Q: The target is an LTXXQ motif family protein from Cytophagales, possibly a single domain of it: MKTYFKTLTITGLLWMTQTALAQNKTAIDKIESAKIALITDRLDLSPEQAEKFWPLYNEYSNKKMELRQEYRRFRANSQGGQLSEEESKRALERGQKLKERQLQIERNYSERLLTVITNRQLLQLRAAEDDFRKMLLQRLEQRSSQMERREMMQQRMGRKANN

The starting design is an 84-residue minibinder: MDELLNELYDLDPSELRNFLEYIRENYGPEDAAKFIRRLARALKAKDKDSDDDDDDDADAIEELAAKIFEYMESQGYDDDDILD

Folding the sequences together gives this model.
Amino acid sequence: MKTYFKTLTITGLLWMTQTALAQNKTAIDKIESAKIALITDRLDLSPEQAEKFWPLYNEYSNKKMELRQEYRRFRANSQGGQLSEEESKRALERGQKLKERQLQIERNYSERLLTVITNRQLLQLRAAEDDFRKMLLQRLEQRSSQMERREMMQQRMGRKANN
Amino acid sequence: MDELLNELYDLDPSELRNFLEYIRENYGPEDAAKFIRRLARALKAKDKDSDDDDDDDADAIEELAAKIFEYMESQGYDDDDILD
Repeated sequence: MKTYFKTLTITGLLWMTQTALAQNKTAIDKIESAKIALITDRLDLSPEQAEKFWPLYNEYSNKKMELRQEYRRFRANSQGGQLSEEESKRALERGQKLKERQLQIERNYSERLLTVITNRQLLQLRAAEDDFRKMLLQRLEQRSSQMERREMMQQRMGRKANN
Repeated sequence: MDELLNELYDLDPSELRNFLEYIRENYGPEDAAKFIRRLARALKAKDKDSDDDDDDDADAIEELAAKIFEYMESQGYDDDDILD
């Protein structure tokens, strides 16, 4: 493993630099842009609302991501078969505190968003997010099915070429 | 699969690409494509089982889906390049 890591030092850095520069931010950027467009349209955001809404929405998204990472570490460490009674008690208390923080984040950002958008627009935000995610997952399944079919056909063509 | 998804949610796009390339190199392109399809179906199933009040799972699902899209586009799989 260390030999593999050393072999990648110079060539791997050049390759990783090219990969990072060529990393397809276009796909992630296209998806981000589509989500922004959907939310802006569904909420009927004015230009003035959009200017104030998006920094708050992005801050909220980042706070949720930070909490999600902490919650995953908590779940990974909370395997009941390996914990003493006291460790189990502390794990239950920690899990409760994480749920309380989640609710605090939701309340805080709902209040702050409502200084910019209406209650109707906030309800529409939740529906728009749900609709966007469902559309994204449907398209992912369709494209992955196409990928599988194409790879299967290419393998058959390779077998014929070797005859 | 749920345990595998939990590990994948935390990968950045280059880490996920390296993992999927490892699968491709070790199991071949057809099996890697089957694996990716299984990931896509598992995400869709996970989303269907999620409560609307649990936005944390929804965001993780969406973010991983976007990273898988990025990988597939890097391999030449988008709507314009794939024939039915």

Where does it sit?

A: Mainly its third and fourth helices lie against a helical site, where the target's nonpolar Ile31, Leu136, Leu137, Leu140 and Met147 are surrounded by charged residues. All structures and binding effects here are computed, and none of these binders has been made or measured.

Q: With that design as the parent sequence, what comes of changing methionine 72 to asparagine and aspartate 78 to glutamate?

A: Predicted binding is greatly reduced, and the variant has no reliable pose. In the parent, Met72 of helix 4 rests against the target's Arg143, Ser144 and Met147, while loop residue Asp78 only grazes that arginine. A short, polar asparagine probably fills the methionine's space poorly, though the two replacements cannot be separated.

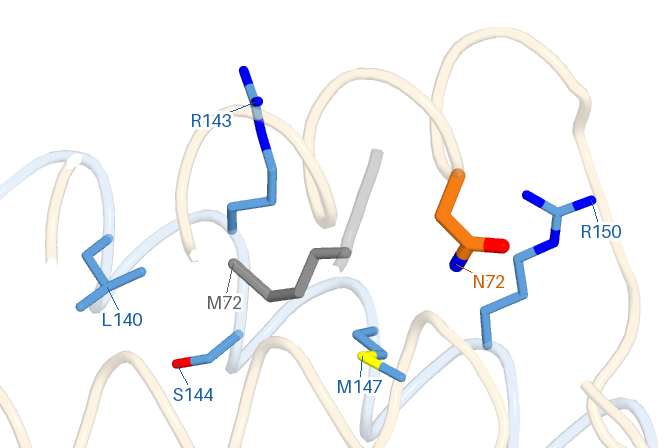
Methionine 72 to asparagine, overlaid on the parent's pose, with the old side chain gray, the new one orange and target residues including Arg143, Ser144 and Met147 blue. Throughout, dashed lines are the polar contacts of just the one model drawn; the text counts only contacts that most of the models share.

Q: What about serine 14 to arginine in helix 2, with glutamate 70 to asparagine in helix 4?

A: Predicted binding is essentially unchanged, so the parent stays. Asn70 keeps the glutamate's contact with target Ile28 and adds a hydrogen bond to the backbone of neighboring Ala27. Binder position 14 goes from no steady contact to a marginal one.

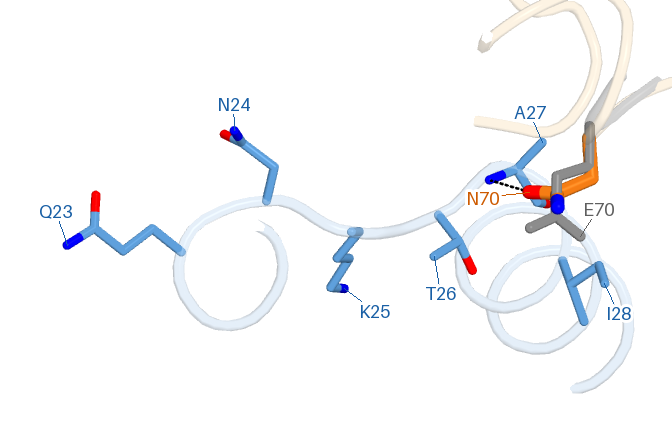
Glutamate 70 to asparagine, beside target Ala27 and Ile28.

Q: And arginine 17 to asparagine in helix 2, with alanine 40 to arginine in helix 3?

A: This pair sharply reduces predicted binding. Position 17 has no lasting target contact either way. Arg40 retains the alanine's contact with target Leu140 and forms a salt bridge to Glu141, but the pose shifts and binder Arg37 leaves target Ser144 and Ser145. The long side chain may not fit without displacing the helix.

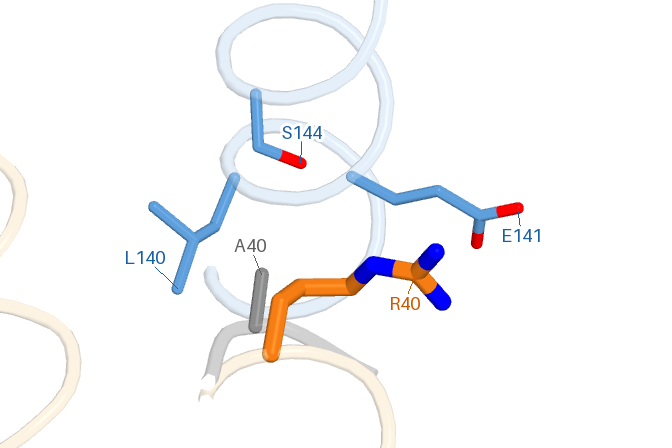
Alanine 40 to arginine, with target Leu140, Glu141 and Ser144.

Q: Suppose we change leucine 43 to asparagine, aspartate 52 to glutamate and glutamate 63 to lysine?

A: Predicted binding is greatly reduced, with no dependable placement. The parent's Glu63, in helix 4, pairs with target Arg68, which a lysine could repel. Leu43 in helix 3 only brushes target Leu137 and Leu140, but might support the binder's own fold. Loop residue Asp52 has no steady target partner.

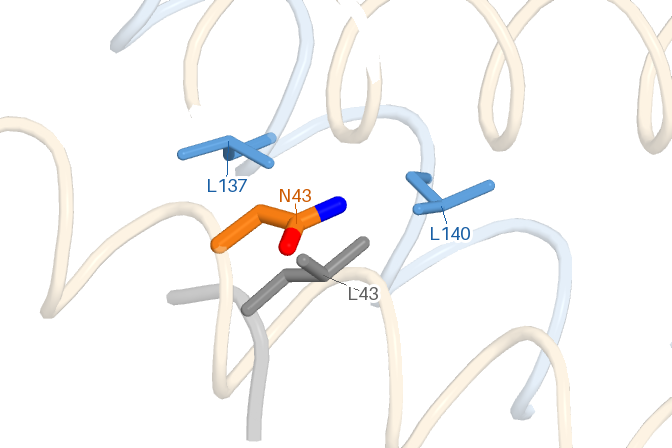
Leucine 43 to asparagine, overlaid on the parent's pose near target Leu137 and Leu140.

Q: How does a variant with arginine 24 to asparagine, glutamate 62 to phenylalanine and isoleucine 82 to valine fare?

A: Its predicted binding is reduced. Phe62 in helix 4 adds contacts with target Ile31 and Leu136 but gives up the salt bridge to Lys35. Asn24 in helix 2 loses another, to target Glu151, and the loop's Val82 scarcely reaches target Gln146. The added nonpolar contact apparently fails to repay these losses.

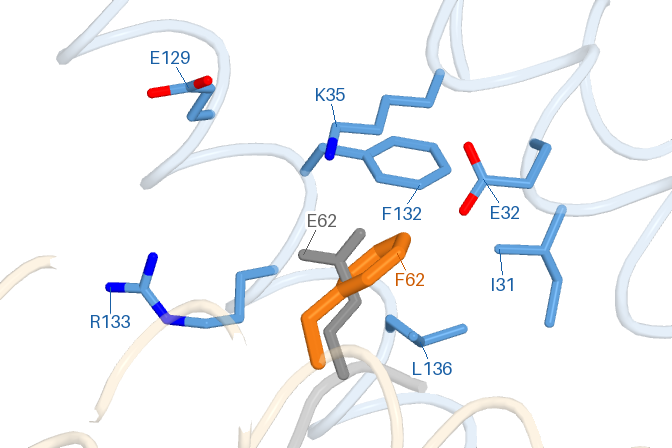
Glutamate 62 to phenylalanine, among target Ile31, Lys35, Phe132, Arg133 and Leu136.

Q: What of leucine 43 to histidine with isoleucine 82 to leucine?

A: Predicted binding is again much reduced, and no trustworthy pose emerges. The parent's contacts, Ile82 against target Gln146 and Leu43 hardly touching the target, do not explain so large a drop. Histidine is the more drastic chemical change and may disturb packing within the binder.

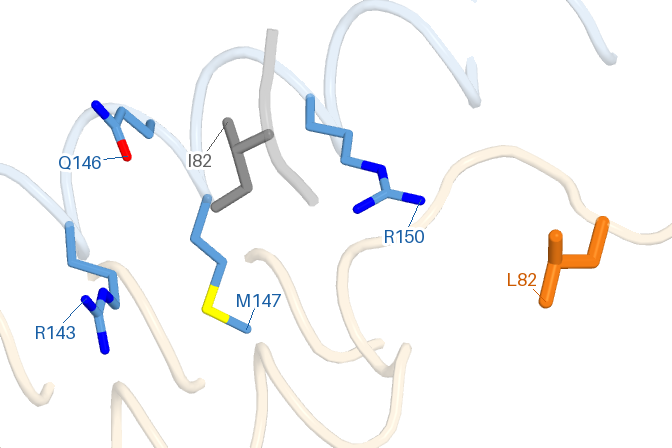
Isoleucine 82 to leucine, overlaid on the parent's pose near target Arg143 and Gln146.

Q: What follows from glutamate 30 to leucine, lysine 34 to proline and phenylalanine 69 to tyrosine?

A: Together they greatly reduce predicted binding, leaving the pose uncertain. In the parent's helix 3, Glu30 meets target Met152 and Gln155, and Lys34 meets target Glu148. Phe69 of helix 4 nestles among the target's Ile31, Leu136, Arg139, Leu140 and Arg143. Proline could distort its helix, and tyrosine could bury a hydroxyl without a partner, but neither effect is isolated.

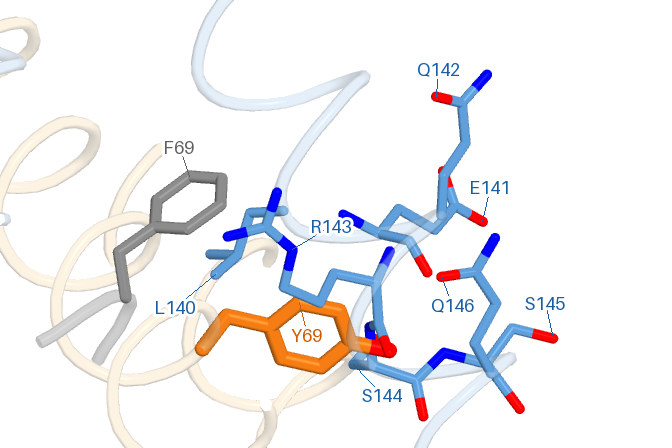
Phenylalanine 69 to tyrosine, overlaid on the parent's pose near target Leu140 and Arg143.

Q: And alanine 58 to tyrosine in helix 4, with aspartate 79 to glutamate in the following loop?

A: These leave predicted binding about unchanged. Tyr58 leans on target Arg133, as alanine does. Glu79 loses the aspartate's salt bridges to target Arg139 and Arg143, suggesting that they are dispensable or that the loss is offset elsewhere.

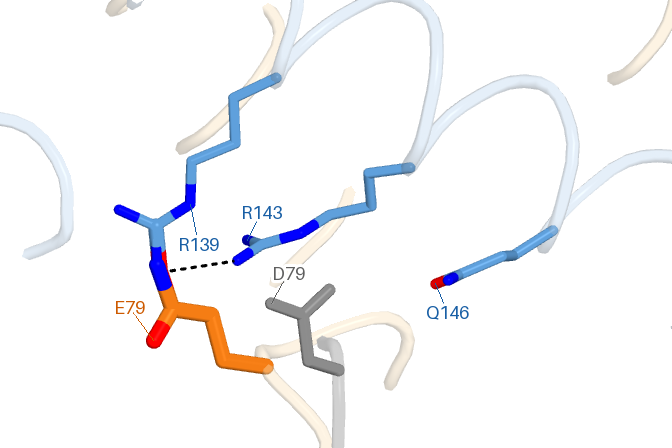
Aspartate 79 to glutamate, with target Arg139, Arg143 and Gln146.

Q: How about asparagine 6 to leucine, alanine 40 to tyrosine and glutamate 73 to aspartate?

A: Predicted binding is reduced. Tyr40 spreads from target Leu140 onto Leu137 and Glu141, while binder Lys44 loses its salt bridge to that glutamate. Asp73 in helix 4 still pairs with target Arg143 but leaves Ala27, and position 6 in helix 1 remains peripheral. As with arginine, bulk at position 40 may disrupt neighboring contacts.

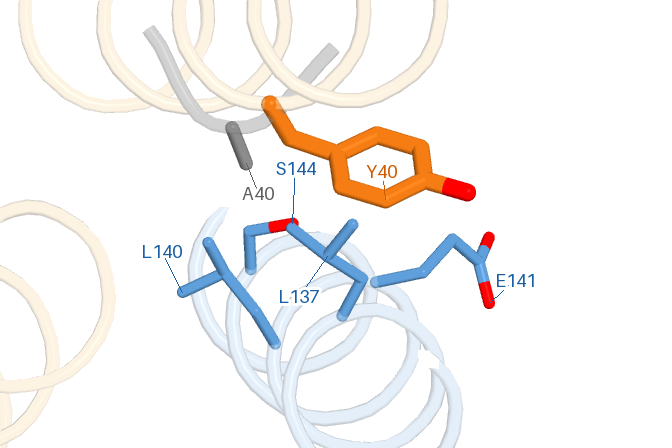
Alanine 40 to tyrosine, beside target Leu137, Leu140 and Glu141.

Q: What happens with glutamate 63 to leucine, glutamate 70 to isoleucine and tyrosine 77 to phenylalanine?

A: Predicted binding stays roughly level. Ile70 extends from target Ile28 to Ala27 and Ile31, while Leu63 forfeits the salt bridge to target Arg68. In the loop, Phe77 lacks the hydroxyl that bonds to target Glu151 and moves to the target's Arg143 and Gln146. Gains and losses may cancel.

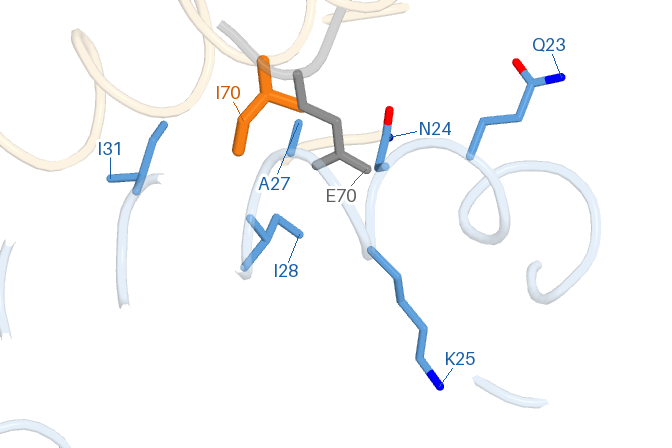
Glutamate 70 to isoleucine, with target Ala27, Ile28 and Ile31.

Q: And asparagine 6 to tryptophan with alanine 65 to phenylalanine?

A: Predicted binding is strongly reduced, without a credible pose, so the starting design remains the parent sequence. Its Asn6 only skims target Arg75, whereas Ala65 in helix 4 sits directly against target Leu136. There is probably too little room there for an aromatic ring.

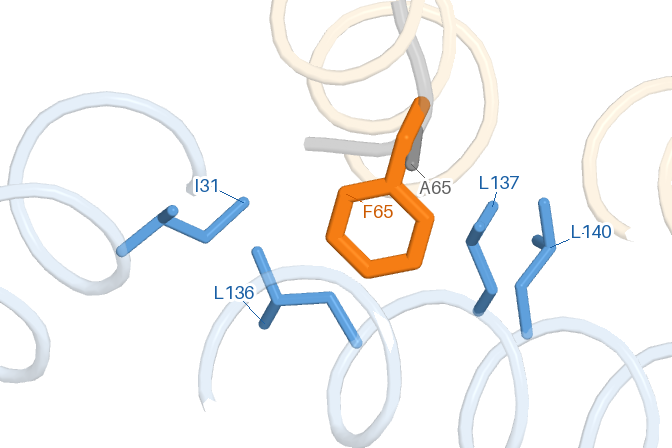
Alanine 65 to phenylalanine, with target Ile31, Leu136, Leu137 and Leu140.

Q: What about aspartate 47 to tyrosine in helix 3, with alanine 60 to asparagine in helix 4?

A: Predicted binding is improved, and both replacements enter the parent sequence. Asp47 touches target Leu137 and forms a salt bridge with Arg133. Tyr47 gives up the bridge but lies against both residues, plus the target's Lys134 and Asp130, and hydrogen bonds to the latter. A broad ring with a polar tip seems suited to this mixed surface. Position 60 only grazes target Arg68 before and after, so tyrosine is the likelier contributor, though it is not tested alone.

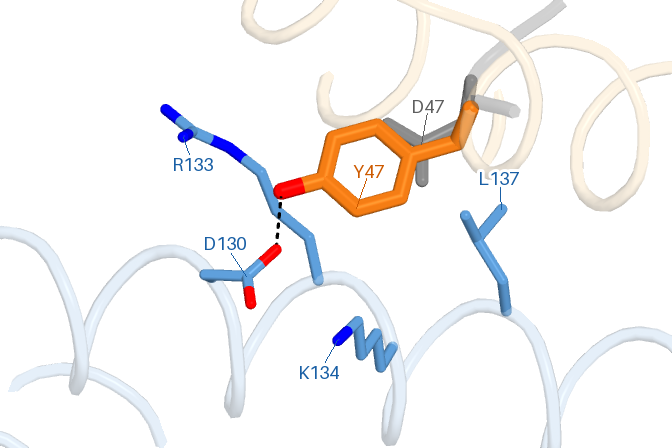
Aspartate 47 to tyrosine, among target Asp130, Arg133, Lys134 and Leu137.

Q: On that parent, what do alanine 33 to tryptophan and arginine 37 to isoleucine do in helix 3?

A: They leave predicted binding practically unchanged and are not kept. Trp33 meets the same target residues as alanine: Met147, Glu148 and Glu151. Ile37 stays against target Ser144 and Ser145 but loses the hydrogen bond to Ser145 and the salt bridge to Glu148. A new bridge from binder Arg41 to target Glu141 may compensate.

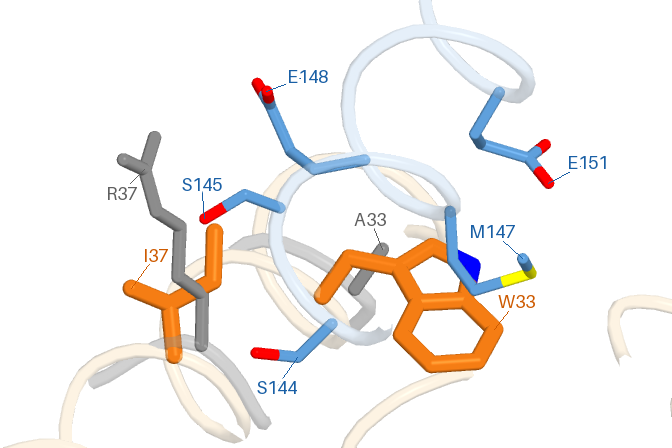
Alanine 33 to tryptophan and arginine 37 to isoleucine, with target Ser144, Ser145, Met147, Glu148 and Glu151.

Q: Suppose we change arginine 37 to asparagine, alanine 58 to aspartate and tyrosine 77 to asparagine?

A: Predicted binding is greatly reduced, and the binder cannot be placed reliably. Asparagine can reproduce neither Arg37's salt bridge to target Glu148 nor Tyr77's broad contact with target Met147 and Arg150. Asp58, though near target Arg133, adds charge to an already acidic stretch of the binder. Any of these could contribute.

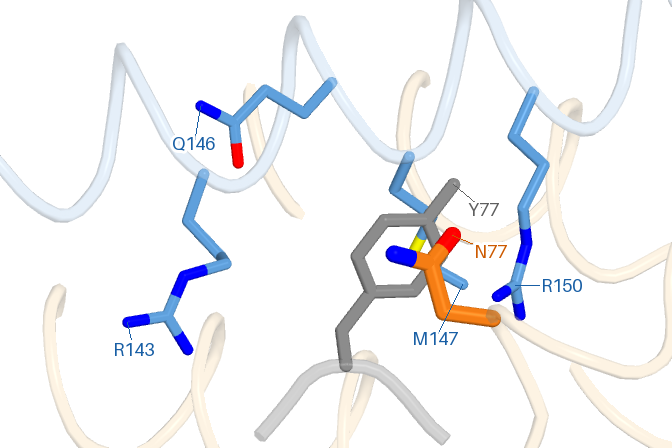
Tyrosine 77 to asparagine, overlaid on the parent's pose near target Arg143, Met147 and Arg150.

Q: And arginine 37 to histidine, with aspartate 55 to serine and aspartate 56 to leucine in helix 4?

A: This combination improves predicted binding and becomes the parent sequence. Where Asp56 hardly reaches target Tyr71 and Gln102, Leu56 settles against both, along with the target's Lys64, Leu67 and Arg68. Ser55 turns a like-charge encounter with target Glu106 into a hydrogen bond. His37 trades the arginine's salt bridge for hydrogen bonds to target Glu141 and Glu148. Fuller packing and less repulsion plausibly help, but the individual shares are unknown.

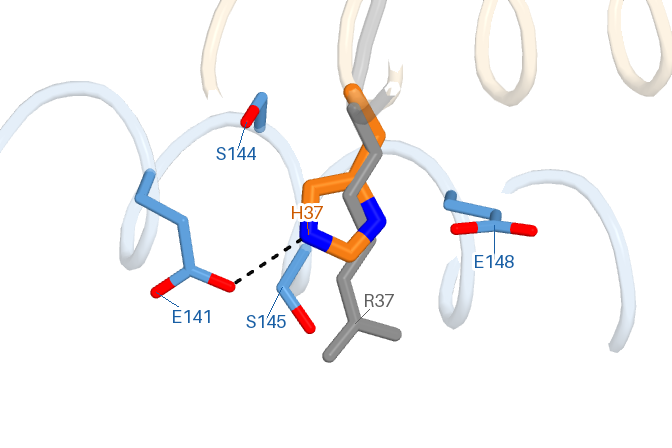
Arginine 37 to histidine, with target Glu141, Ser144, Ser145 and Glu148.

Q: What comes of leucine 43 to phenylalanine with alanine 58 to glycine?

A: Predicted binding is reduced, so neither is carried forward. Phe43, like leucine, makes little target contact. Gly58 exchanges packing against target Arg133 for a backbone hydrogen bond, while the binder's Asp10 and Pro13 lose target Arg72 and Ile28, respectively. Glycine may loosen helix 4, or phenylalanine may fit poorly within the binder.

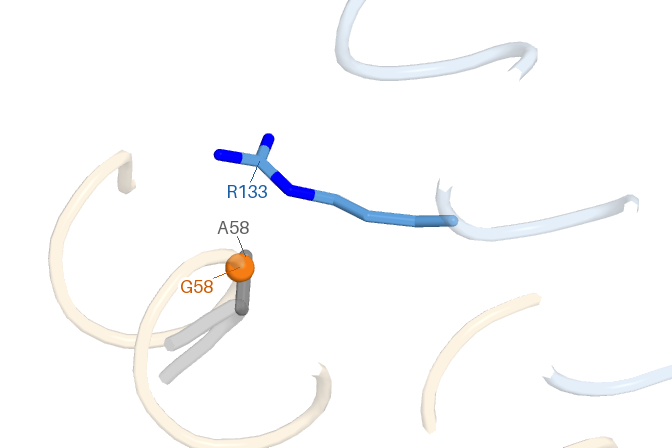
Alanine 58 to glycine, beside target Arg133.

Q: Which design is best overall?

A: The best predicted binding belongs to the one carrying His37, Tyr47, Ser55, Leu56 and Asn60, whose interface is modelled with confidence: MDELLNELYDLDPSELRNFLEYIRENYGPEDAAKFIHRLARALKAKYKDSDDDDSLDADNIEELAAKIFEYMESQGYDDDDILD

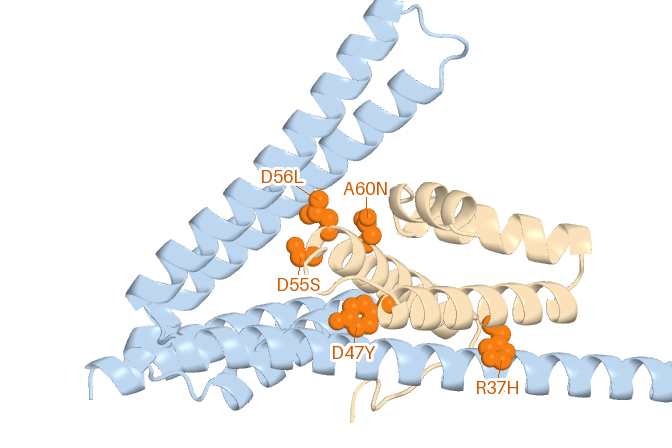
The whole final complex, with the target pale blue, the binder pale orange and side chains that differ from the start as orange spheres.

Q: What does this target want from a binder?

A: The predictions favor a nonpolar center, with the binder's Ile61, Ile68, Phe69 and Met72 covering the target's Leu136, Leu137, Leu140 and Met147, and small alanines at binder positions 40 and 65. Around it, they favor tyrosine at 47, a neutral hydrogen-bonding residue at 55, leucine at 56 and an aromatic ring at 77, with histidine at 37 facing the target's glutamates and glutamate at 62 facing its Lys35.

They argue against bulk at binder positions 40 and 65, replacing Leu43, short polar residues at 72 and 77, and proline or glycine in the contacting helices. Because every variant combines replacements, these preferences remain inferences, and an added contact has to be weighed against what it displaces.